Interviewer: The target is a bacterial mobilisation domain-containing protein: MRKRNYTVTIRMNKAEYDLLQNKVKESGQTQQAVVIHAIAGLKIASAEEVEELKKLNLMLAEMLSQLRGVATNINQIARKMNAGGFIPREDILHYLNQNIRNYRKESEKIWQSIRQLISGQILMEQ

The starting design is a 63-residue minibinder: MLEILKRVEKQQQGMYDFIEILIEVIKDNDYYADNLAQLKGKRIKVKAALNKIRQAIKEEEAQ

In silico complex, binder last:
Amino acid sequence: MRKRNYTVTIRMNKAEYDLLQNKVKESGQTQQAVVIHAIAGLKIASAEEVEELKKLNLMLAEMLSQLRGVATNINQIARKMNAGGFIPREDILHYLNQNIRNYRKESEKIWQSIRQLISGQILMEQ
Amino acid sequence: MLEILKRVEKQQQGMYDFIEILIEVIKDNDYYADNLAQLKGKRIKVKAALNKIRQAIKEEEAQ
Repeated sequence: MRKRNYTVTIRMNKAEYDLLQNKVKESGQTQQAVVIHAIAGLKIASAEEVEELKKLNLMLAEMLSQLRGVATNINQIARKMNAGGFIPREDILHYLNQNIRNYRKESEKIWQSIRQLISGQILMEQ
Repeated sequence: MLEILKRVEKQQQGMYDFIEILIEVIKDNDYYADNLAQLKGKRIKVKAALNKIRQAIKEEEAQ
């Protein structure tokens, strides 16, 4: 009699399968062991946690909309500085442009992380 | 959740600081009076959002 008597069948796409095989290679364990250890150490987001993440995502969407308006204002001011004969400090202009680009890139990364969690990504607890 | 909230707080603080710098650069020049008024309004909204995020962080840390 086998110690493990219950069977589950799971279909995966190529990316999911490749991820599993990479974990098997990295660990040197059997595919069964990798799956069992991942489940034991992993926490699946509850329906309540998913709803909290959706509320956070809506708050962030509103925040980013308001900040997009700020970025537009900054660009208008920079154009006025150049057009008005005000000698812009070149370091301030570079600082403004770099901060806007970096802010947008980081905000997009945060949004991506939240969308992945909402779509059913598992919360790692280890 | 807490880690994501802290990253959001950092981004909002950065935007608040950025608005402060821009206000300081233009505040004494009437050429930018309309822009200054708009930035002061945006500063209020960004600060309100920052306070909401900080409250959410405080609640998460209490659990």

Where do they meet?

Designer: The binder's two helices and connecting loop lie along a mostly helical surface. Target residues such as Met63, Val70, Ile77 and Leu96 form a hydrophobic strip, accompanied by polar ones such as Gln66, Asn99 and Glu106. The structures and all effects on binding are computed predictions, not measurements.

Interviewer: The first step is Arg7→His + Phe18→Tyr, in the binder's first helix. Arg7 forms a salt bridge with target Glu106, and Phe18 touches target Ile74, Leu96 and Asn99. What happens?

Designer: The pair is predicted to weaken binding. No reliable bound structure emerges, and neither mutation can be blamed individually.

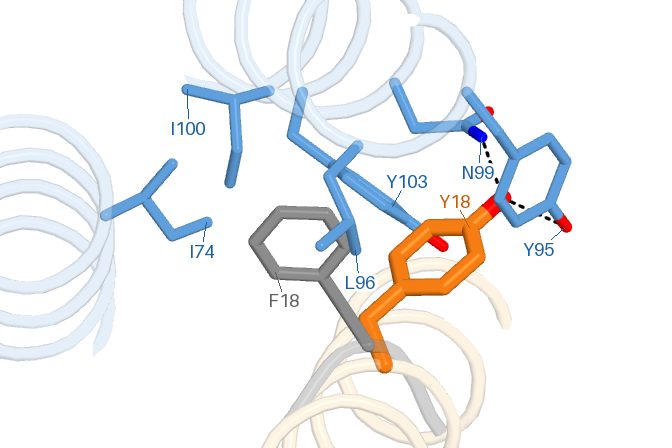
Phe18→Tyr near target Ile74, Leu96 and Asn99, with the old side chain gray, the new one orange and target residues blue. In every panel, a dashed line is a polar contact in that particular model; the text goes by what most predictions agree on, which may be fewer bonds.

Interviewer: And Met1→Phe + Val8→Tyr? Met1, at the binder's tip, meets target Glu52 and Leu53, while first-helix Val8 rests against target Leu60, Met63 and Ile110.

Designer: This is expected to be a weaker binder. Its placement is uncertain, so crowding by the rings is only a guess.

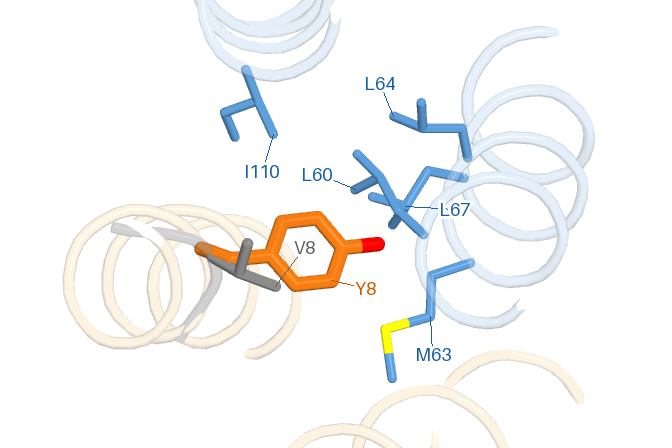
Val8→Tyr among target Leu60, Met63 and Ile110.

Interviewer: What about Val25→Thr, late in the first helix, where valine touches target Ile92?

Designer: Predicted binding is about the same, so the starting design stays. Threonine contacts target Pro88 instead, and its similar shape probably makes it tolerable.

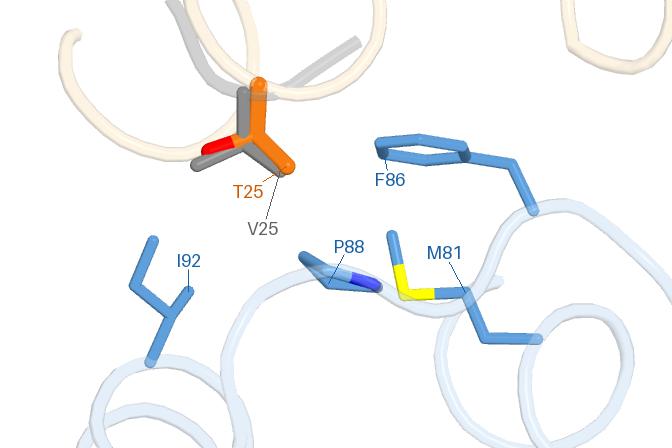
Val25→Thr beside target Pro88 and Ile92.

Interviewer: In the binder's loop, Tyr32 lies against target Ile77, Lys80 and Met81. What does Tyr32→Phe do?

Designer: It is predicted to strengthen binding, giving the best design so far. The ring keeps those partners, and binder Lys45 gains a backbone hydrogen bond to target Gln66. This largely nonpolar patch may prefer a ring without a hydroxyl.

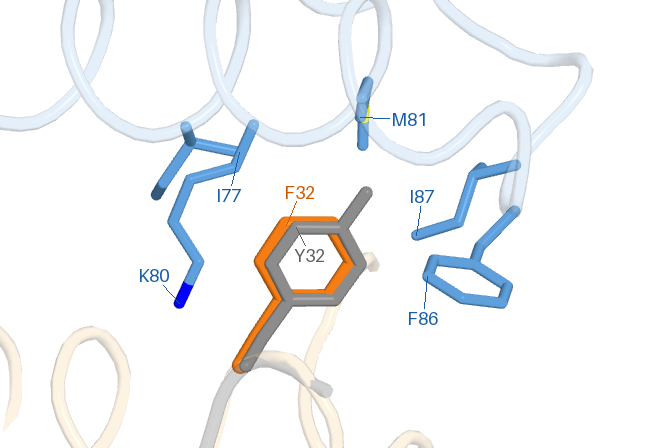
Tyr32→Phe against target Ile77, Lys80 and Met81.

Interviewer: And Phe32→Ile, against those same target residues?

Designer: That brings a large predicted loss, with no dependable bound arrangement. A shorter, branched side chain probably cannot replace the ring's broad face.

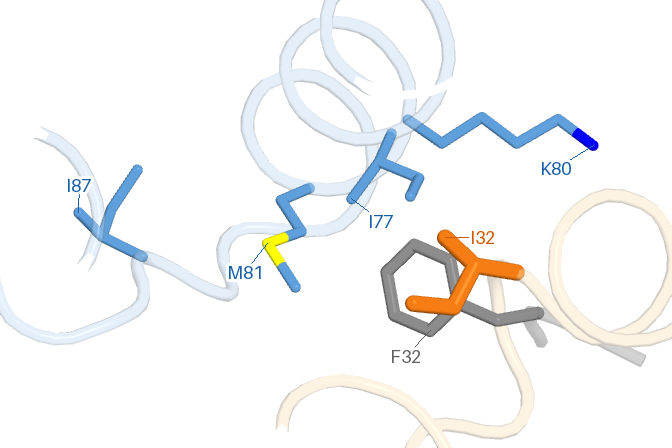
Phe32→Ile near target Ile77, Lys80 and Met81.

Interviewer: Besides its salt bridge to target Glu106, binder Arg7 leans on target Ile110. How does Arg7→Gly fare?

Designer: It is expected to reduce affinity. Glycine loses the bridge and only grazes target Ile110, while second-helix contacts with target Gln66 and Gly69 disappear. The missing charge pair is a likely cause, and glycine may also loosen the helix.

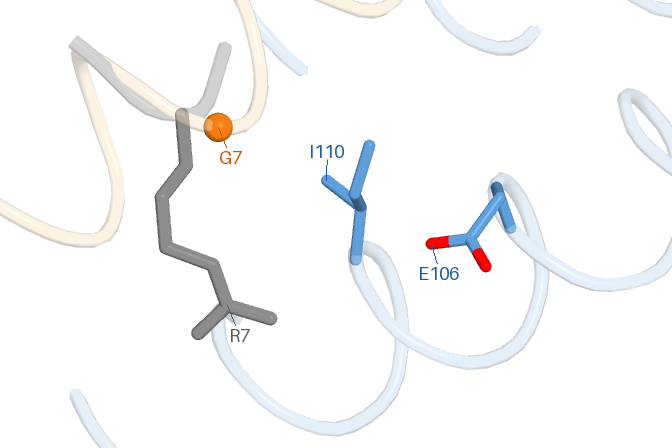
Arg7→Gly opposite target Glu106 and Ile110.

Interviewer: What about Leu22→Tyr? This first-helix leucine sits among target Ile74, Ile77 and Leu96.

Designer: It is predicted to impair binding. Tyrosine keeps those neighbors, but the second helix loses contacts with target Asn73 and Gln66, despite gains elsewhere. The larger ring may shift how the binder sits.

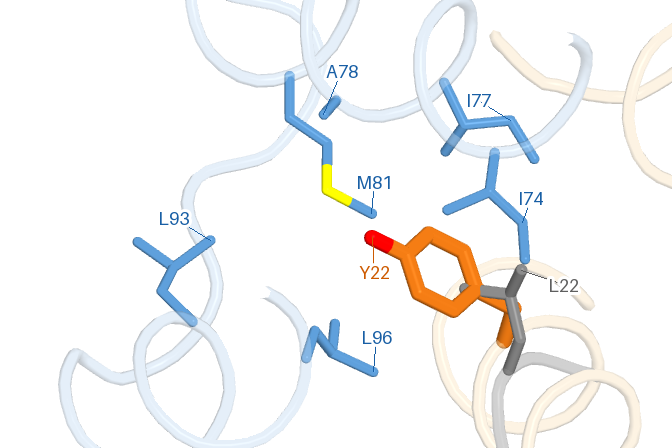
Leu22→Tyr among target Ile74, Ile77 and Leu96.

Interviewer: Next is Met15→Tyr + Asn35→Glu. First-helix Met15 touches target Gln66, Leu67 and Val70; second-helix Asn35 touches target Ile77 and hydrogen-bonds to target Lys80.

Designer: This is expected to be a much weaker binder, and its position on the target is unresolved. Tyrosine might be too bulky, or glutamate might disturb the hydrogen bond, but their effects cannot be separated.

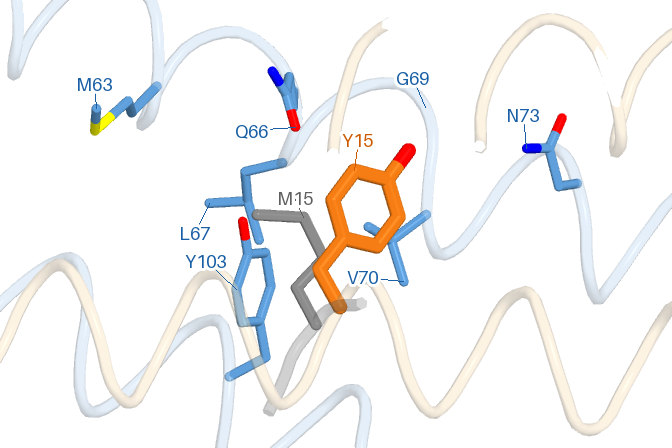
Met15→Tyr near target Gln66, Leu67 and Val70.

Interviewer: And Ile21→Phe + Asn35→Phe? First-helix Ile21 contacts target Leu96, and Asn35 still bonds to target Lys80.

Designer: Binding is predicted to weaken sharply, with no trustworthy complex to inspect. This step and the previous one both replace Asn35, which suggests it matters, though neither isolates it.

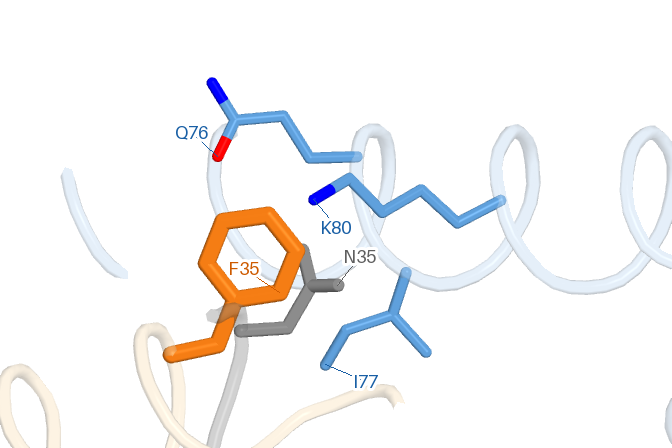
Asn35→Phe beside target Gln76, Ile77 and Lys80.

Interviewer: What about Val8→Met + Met15→Leu? Val8 currently touches target Met63 and Ile110, and Met15 meets target Gln66, Leu67 and Val70.

Designer: Together they are predicted to improve binding, and both join Phe32 in the best design so far. Met8 reaches target Leu56, Met59, Leu60 and Met63, Leu15 keeps methionine's partners, and binder Lys42 gains a hydrogen bond to target Asn73. Fuller coverage of the hydrophobic strip is a plausible reason, but the credit belongs to the pair.

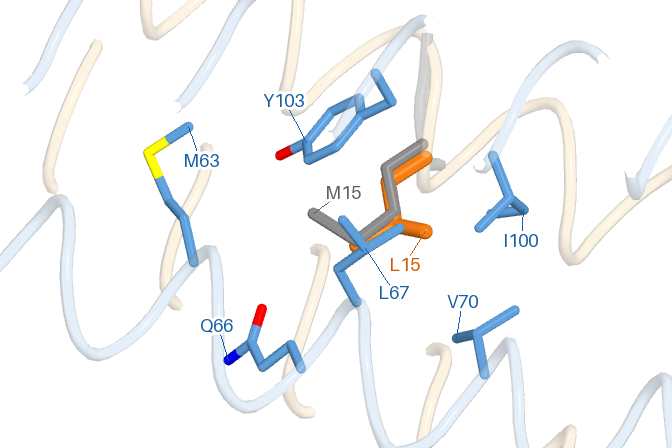
Met15→Leu against target Gln66, Leu67 and Val70.

Interviewer: Near the first helix's end, Ile26 rests on target Ile77. What does Ile26→Asp do?

Designer: It gives a predicted loss. Aspartate hardly reaches that isoleucine, and binder Asn35 trades its hydrogen bond with target Lys80 for one with target Asn73. A charged group probably suits this hydrophobic contact poorly.

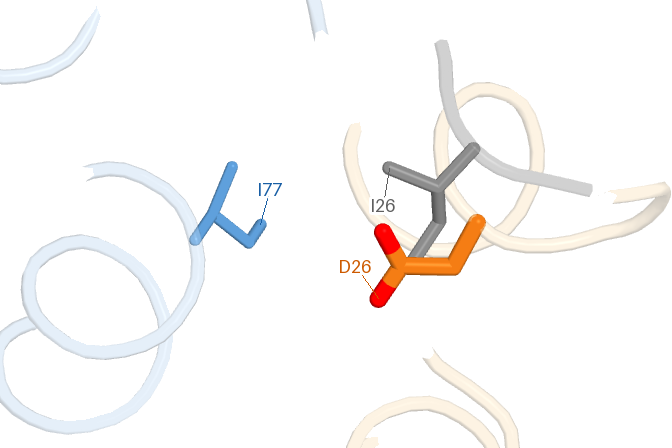
Ile26→Asp beside target Ile77.

Interviewer: Then comes Phe32→Tyr + Ile53→Ala. Phe32 touches target Ile77, Lys80, Met81 and Phe86; second-helix Ile53 touches target Met59 and Met63.

Designer: The combination is expected to reduce affinity. Tyrosine retains the ring's contacts, alanine only brushes target Met59, and hydrogen bonds to target Asn73 disappear. Restoring the hydroxyl reverses an earlier predicted gain, and the smaller alanine may add to the cost.

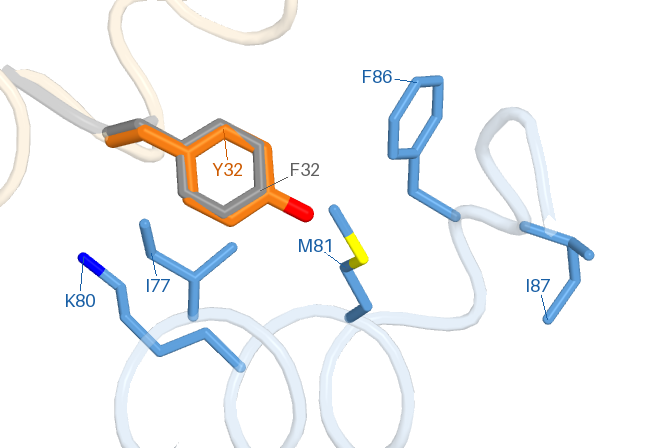
Phe32→Tyr among target Ile77, Lys80, Met81 and Phe86.

Interviewer: How about Phe18→Asp? That ring now lies against target Leu96, Asn99 and Ile100.

Designer: It is predicted to strengthen binding greatly, and it enters the best design so far. Aspartate still touches target Leu96 and hydrogen-bonds to target Asn99 and Tyr103. The backbone of binder Gly14 also bonds to that tyrosine. A compact carboxylate probably satisfies polar groups that phenylalanine cannot pair with.

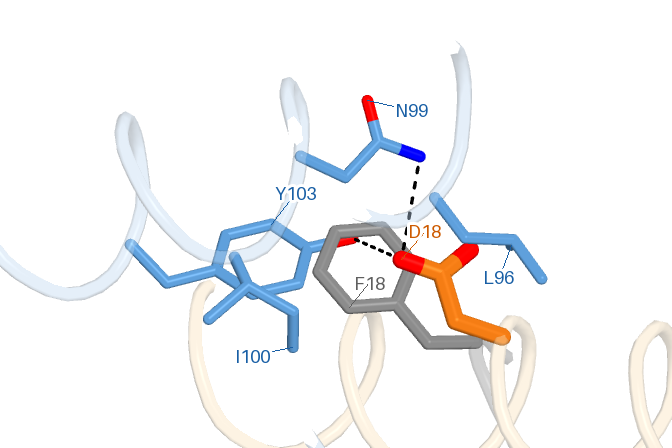
Phe18→Asp among target Leu96, Asn99 and Tyr103.

Interviewer: And Tyr31→Asp + Ala49→Leu? Tyr31, in the binder's loop, hydrogen-bonds with target Lys80 and touches target Gly84 and Phe86. Second-helix Ala49 just skims target Gln66.

Designer: Predicted binding holds roughly level, and neither is kept. Asp31 retains only its backbone bond to target Lys80, while Leu49 reaches target Met59, Glu62 and Met63. The changes may offset each other, or both may matter little.

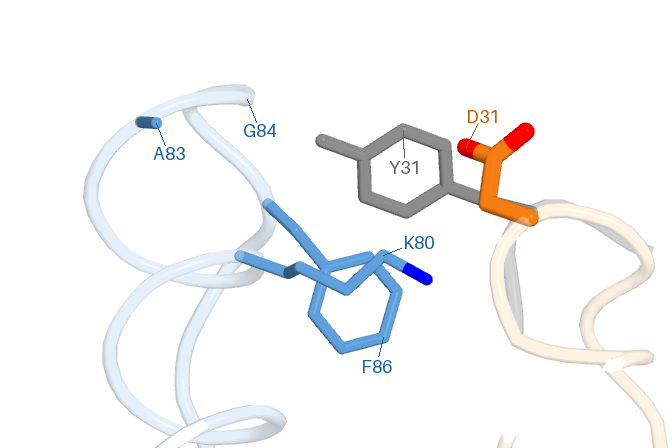
Tyr31→Asp near target Lys80, Gly84 and Phe86.

Interviewer: What about Gly14→Gln, where the first helix's backbone bonds to target Tyr103?

Designer: No appreciable change in affinity is expected, so glycine stays. Glutamine preserves the bond and adds contact with that tyrosine, suggesting there is room for a side chain but little need for one.

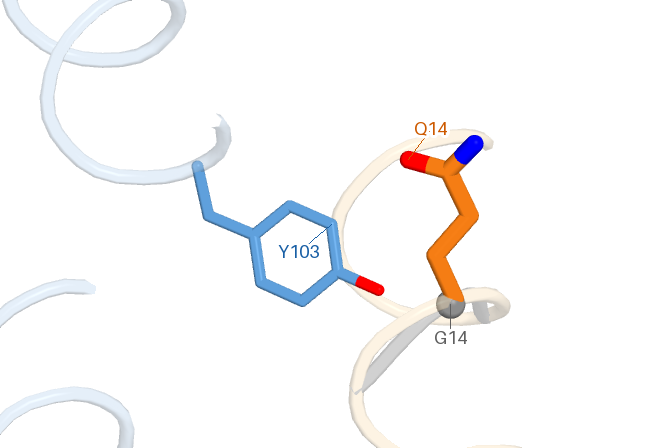
Gly14→Gln beside target Tyr103.

Interviewer: Next is Ile26→Val + Gln38→Arg. Ile26 contacts target Ile77, and second-helix Gln38 hydrogen-bonds to target Asn73.

Designer: The pair is predicted to bind about equally well and is not carried forward. Valine maintains the hydrophobic contact that aspartate gives up. Arg38 makes only glancing contact, and neither it nor binder Lys42 bonds to target Asn73, so those bonds appear dispensable.

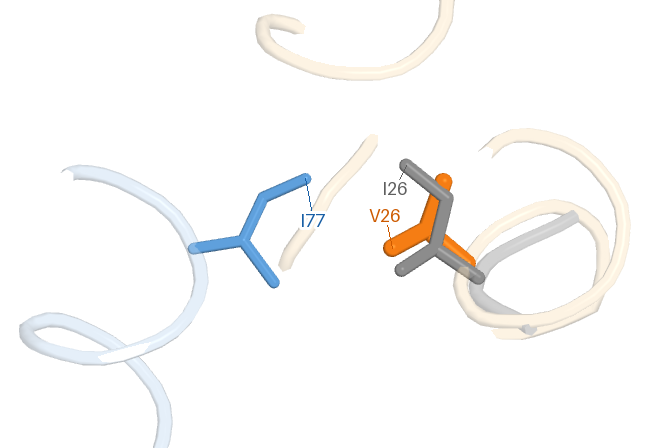
Ile26→Val beside target Ile77.

Interviewer: In the second helix, Val46 leans on target Gln66. What does Val46→Glu do?

Designer: Predicted affinity is essentially unchanged, so valine remains. Glutamate hydrogen-bonds to target Gln66, but binder Gln12 loses its bond to the same residue. This looks like an exchange of partners with no net benefit.

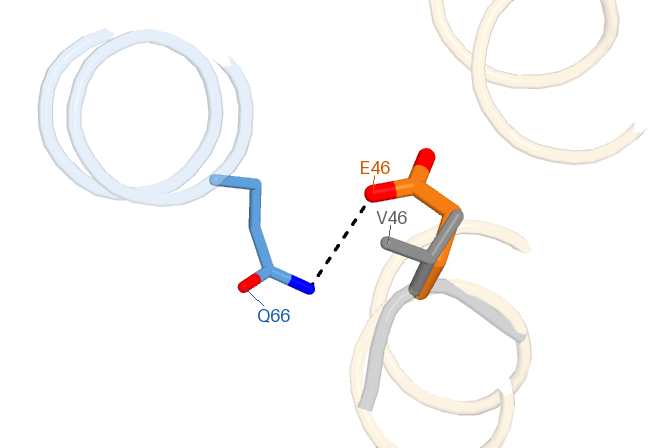
Val46→Glu beside target Gln66.

Interviewer: And Met8→Ile + Leu15→His? Met8 spans target Leu56, Met59, Leu60, Met63 and Ile110; Leu15 meets target Gln66, Leu67, Val70 and Tyr103.

Designer: The predicted loss is large. Ile8 retains only target Met63 and Ile110, and His15 loses target Tyr103. Shorter reach and a polar ring in hydrophobic surroundings could both contribute.

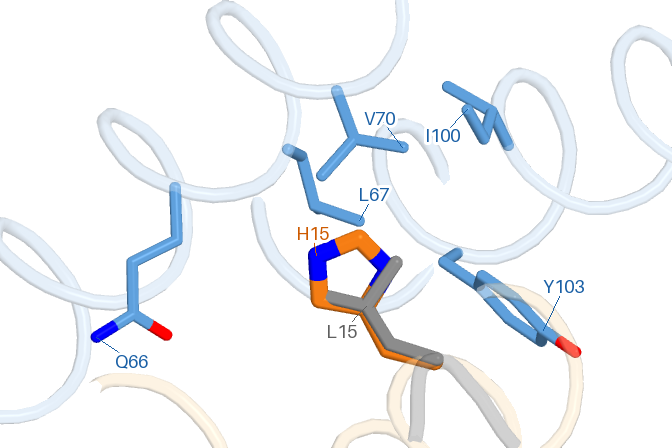
Leu15→His among target Gln66, Leu67, Val70 and Tyr103.

Interviewer: Which design is best overall?

Designer: The one carrying Val8→Met + Met15→Leu + Phe18→Asp + Tyr32→Phe: MLEILKRMEKQQQGLYDDIEILIEVIKDNDYFADNLAQLKGKRIKVKAALNKIRQAIKEEEAQ

It is expected to be a much stronger binder than the start, and its interface is confidently predicted.

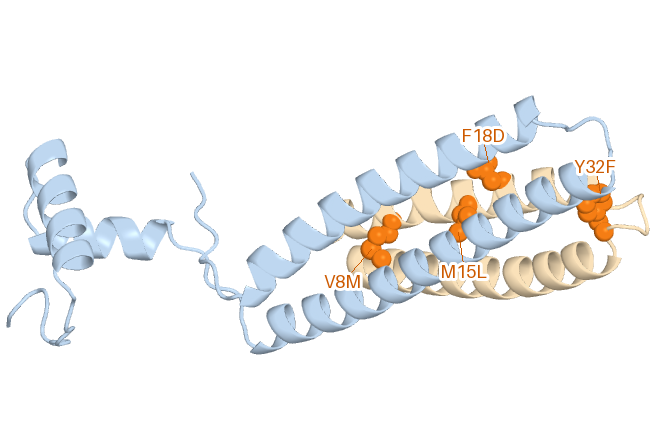
The whole final complex, with the target pale blue, the binder pale orange and side chains that differ from the start as orange spheres.

Interviewer: So what does this target want from a binder?

Designer: The predictions favor a first helix that covers the hydrophobic strip with nonaromatic side chains: Met8 together with Leu15, leucine at 22, and isoleucine or perhaps valine at 26. They favor polar residues where the target offers partners, above all binder Asp18 facing target Asn99 and Tyr103, and also binder Arg7 facing target Glu106. At loop position 32, they prefer phenylalanine to tyrosine and strongly to isoleucine. Binder Asn35 and Ile53 seem worth preserving, though that evidence comes only from paired mutations.

Interviewer: And what should a binder avoid?

Designer: The predictions argue against glycine at 7, tyrosine at 22 and aspartate at 26, and less certainly against rings at 8 or 15. Binder positions 14, 25 and 46 tolerate the substitutions tried, but a new contact there does not by itself bring a predicted gain.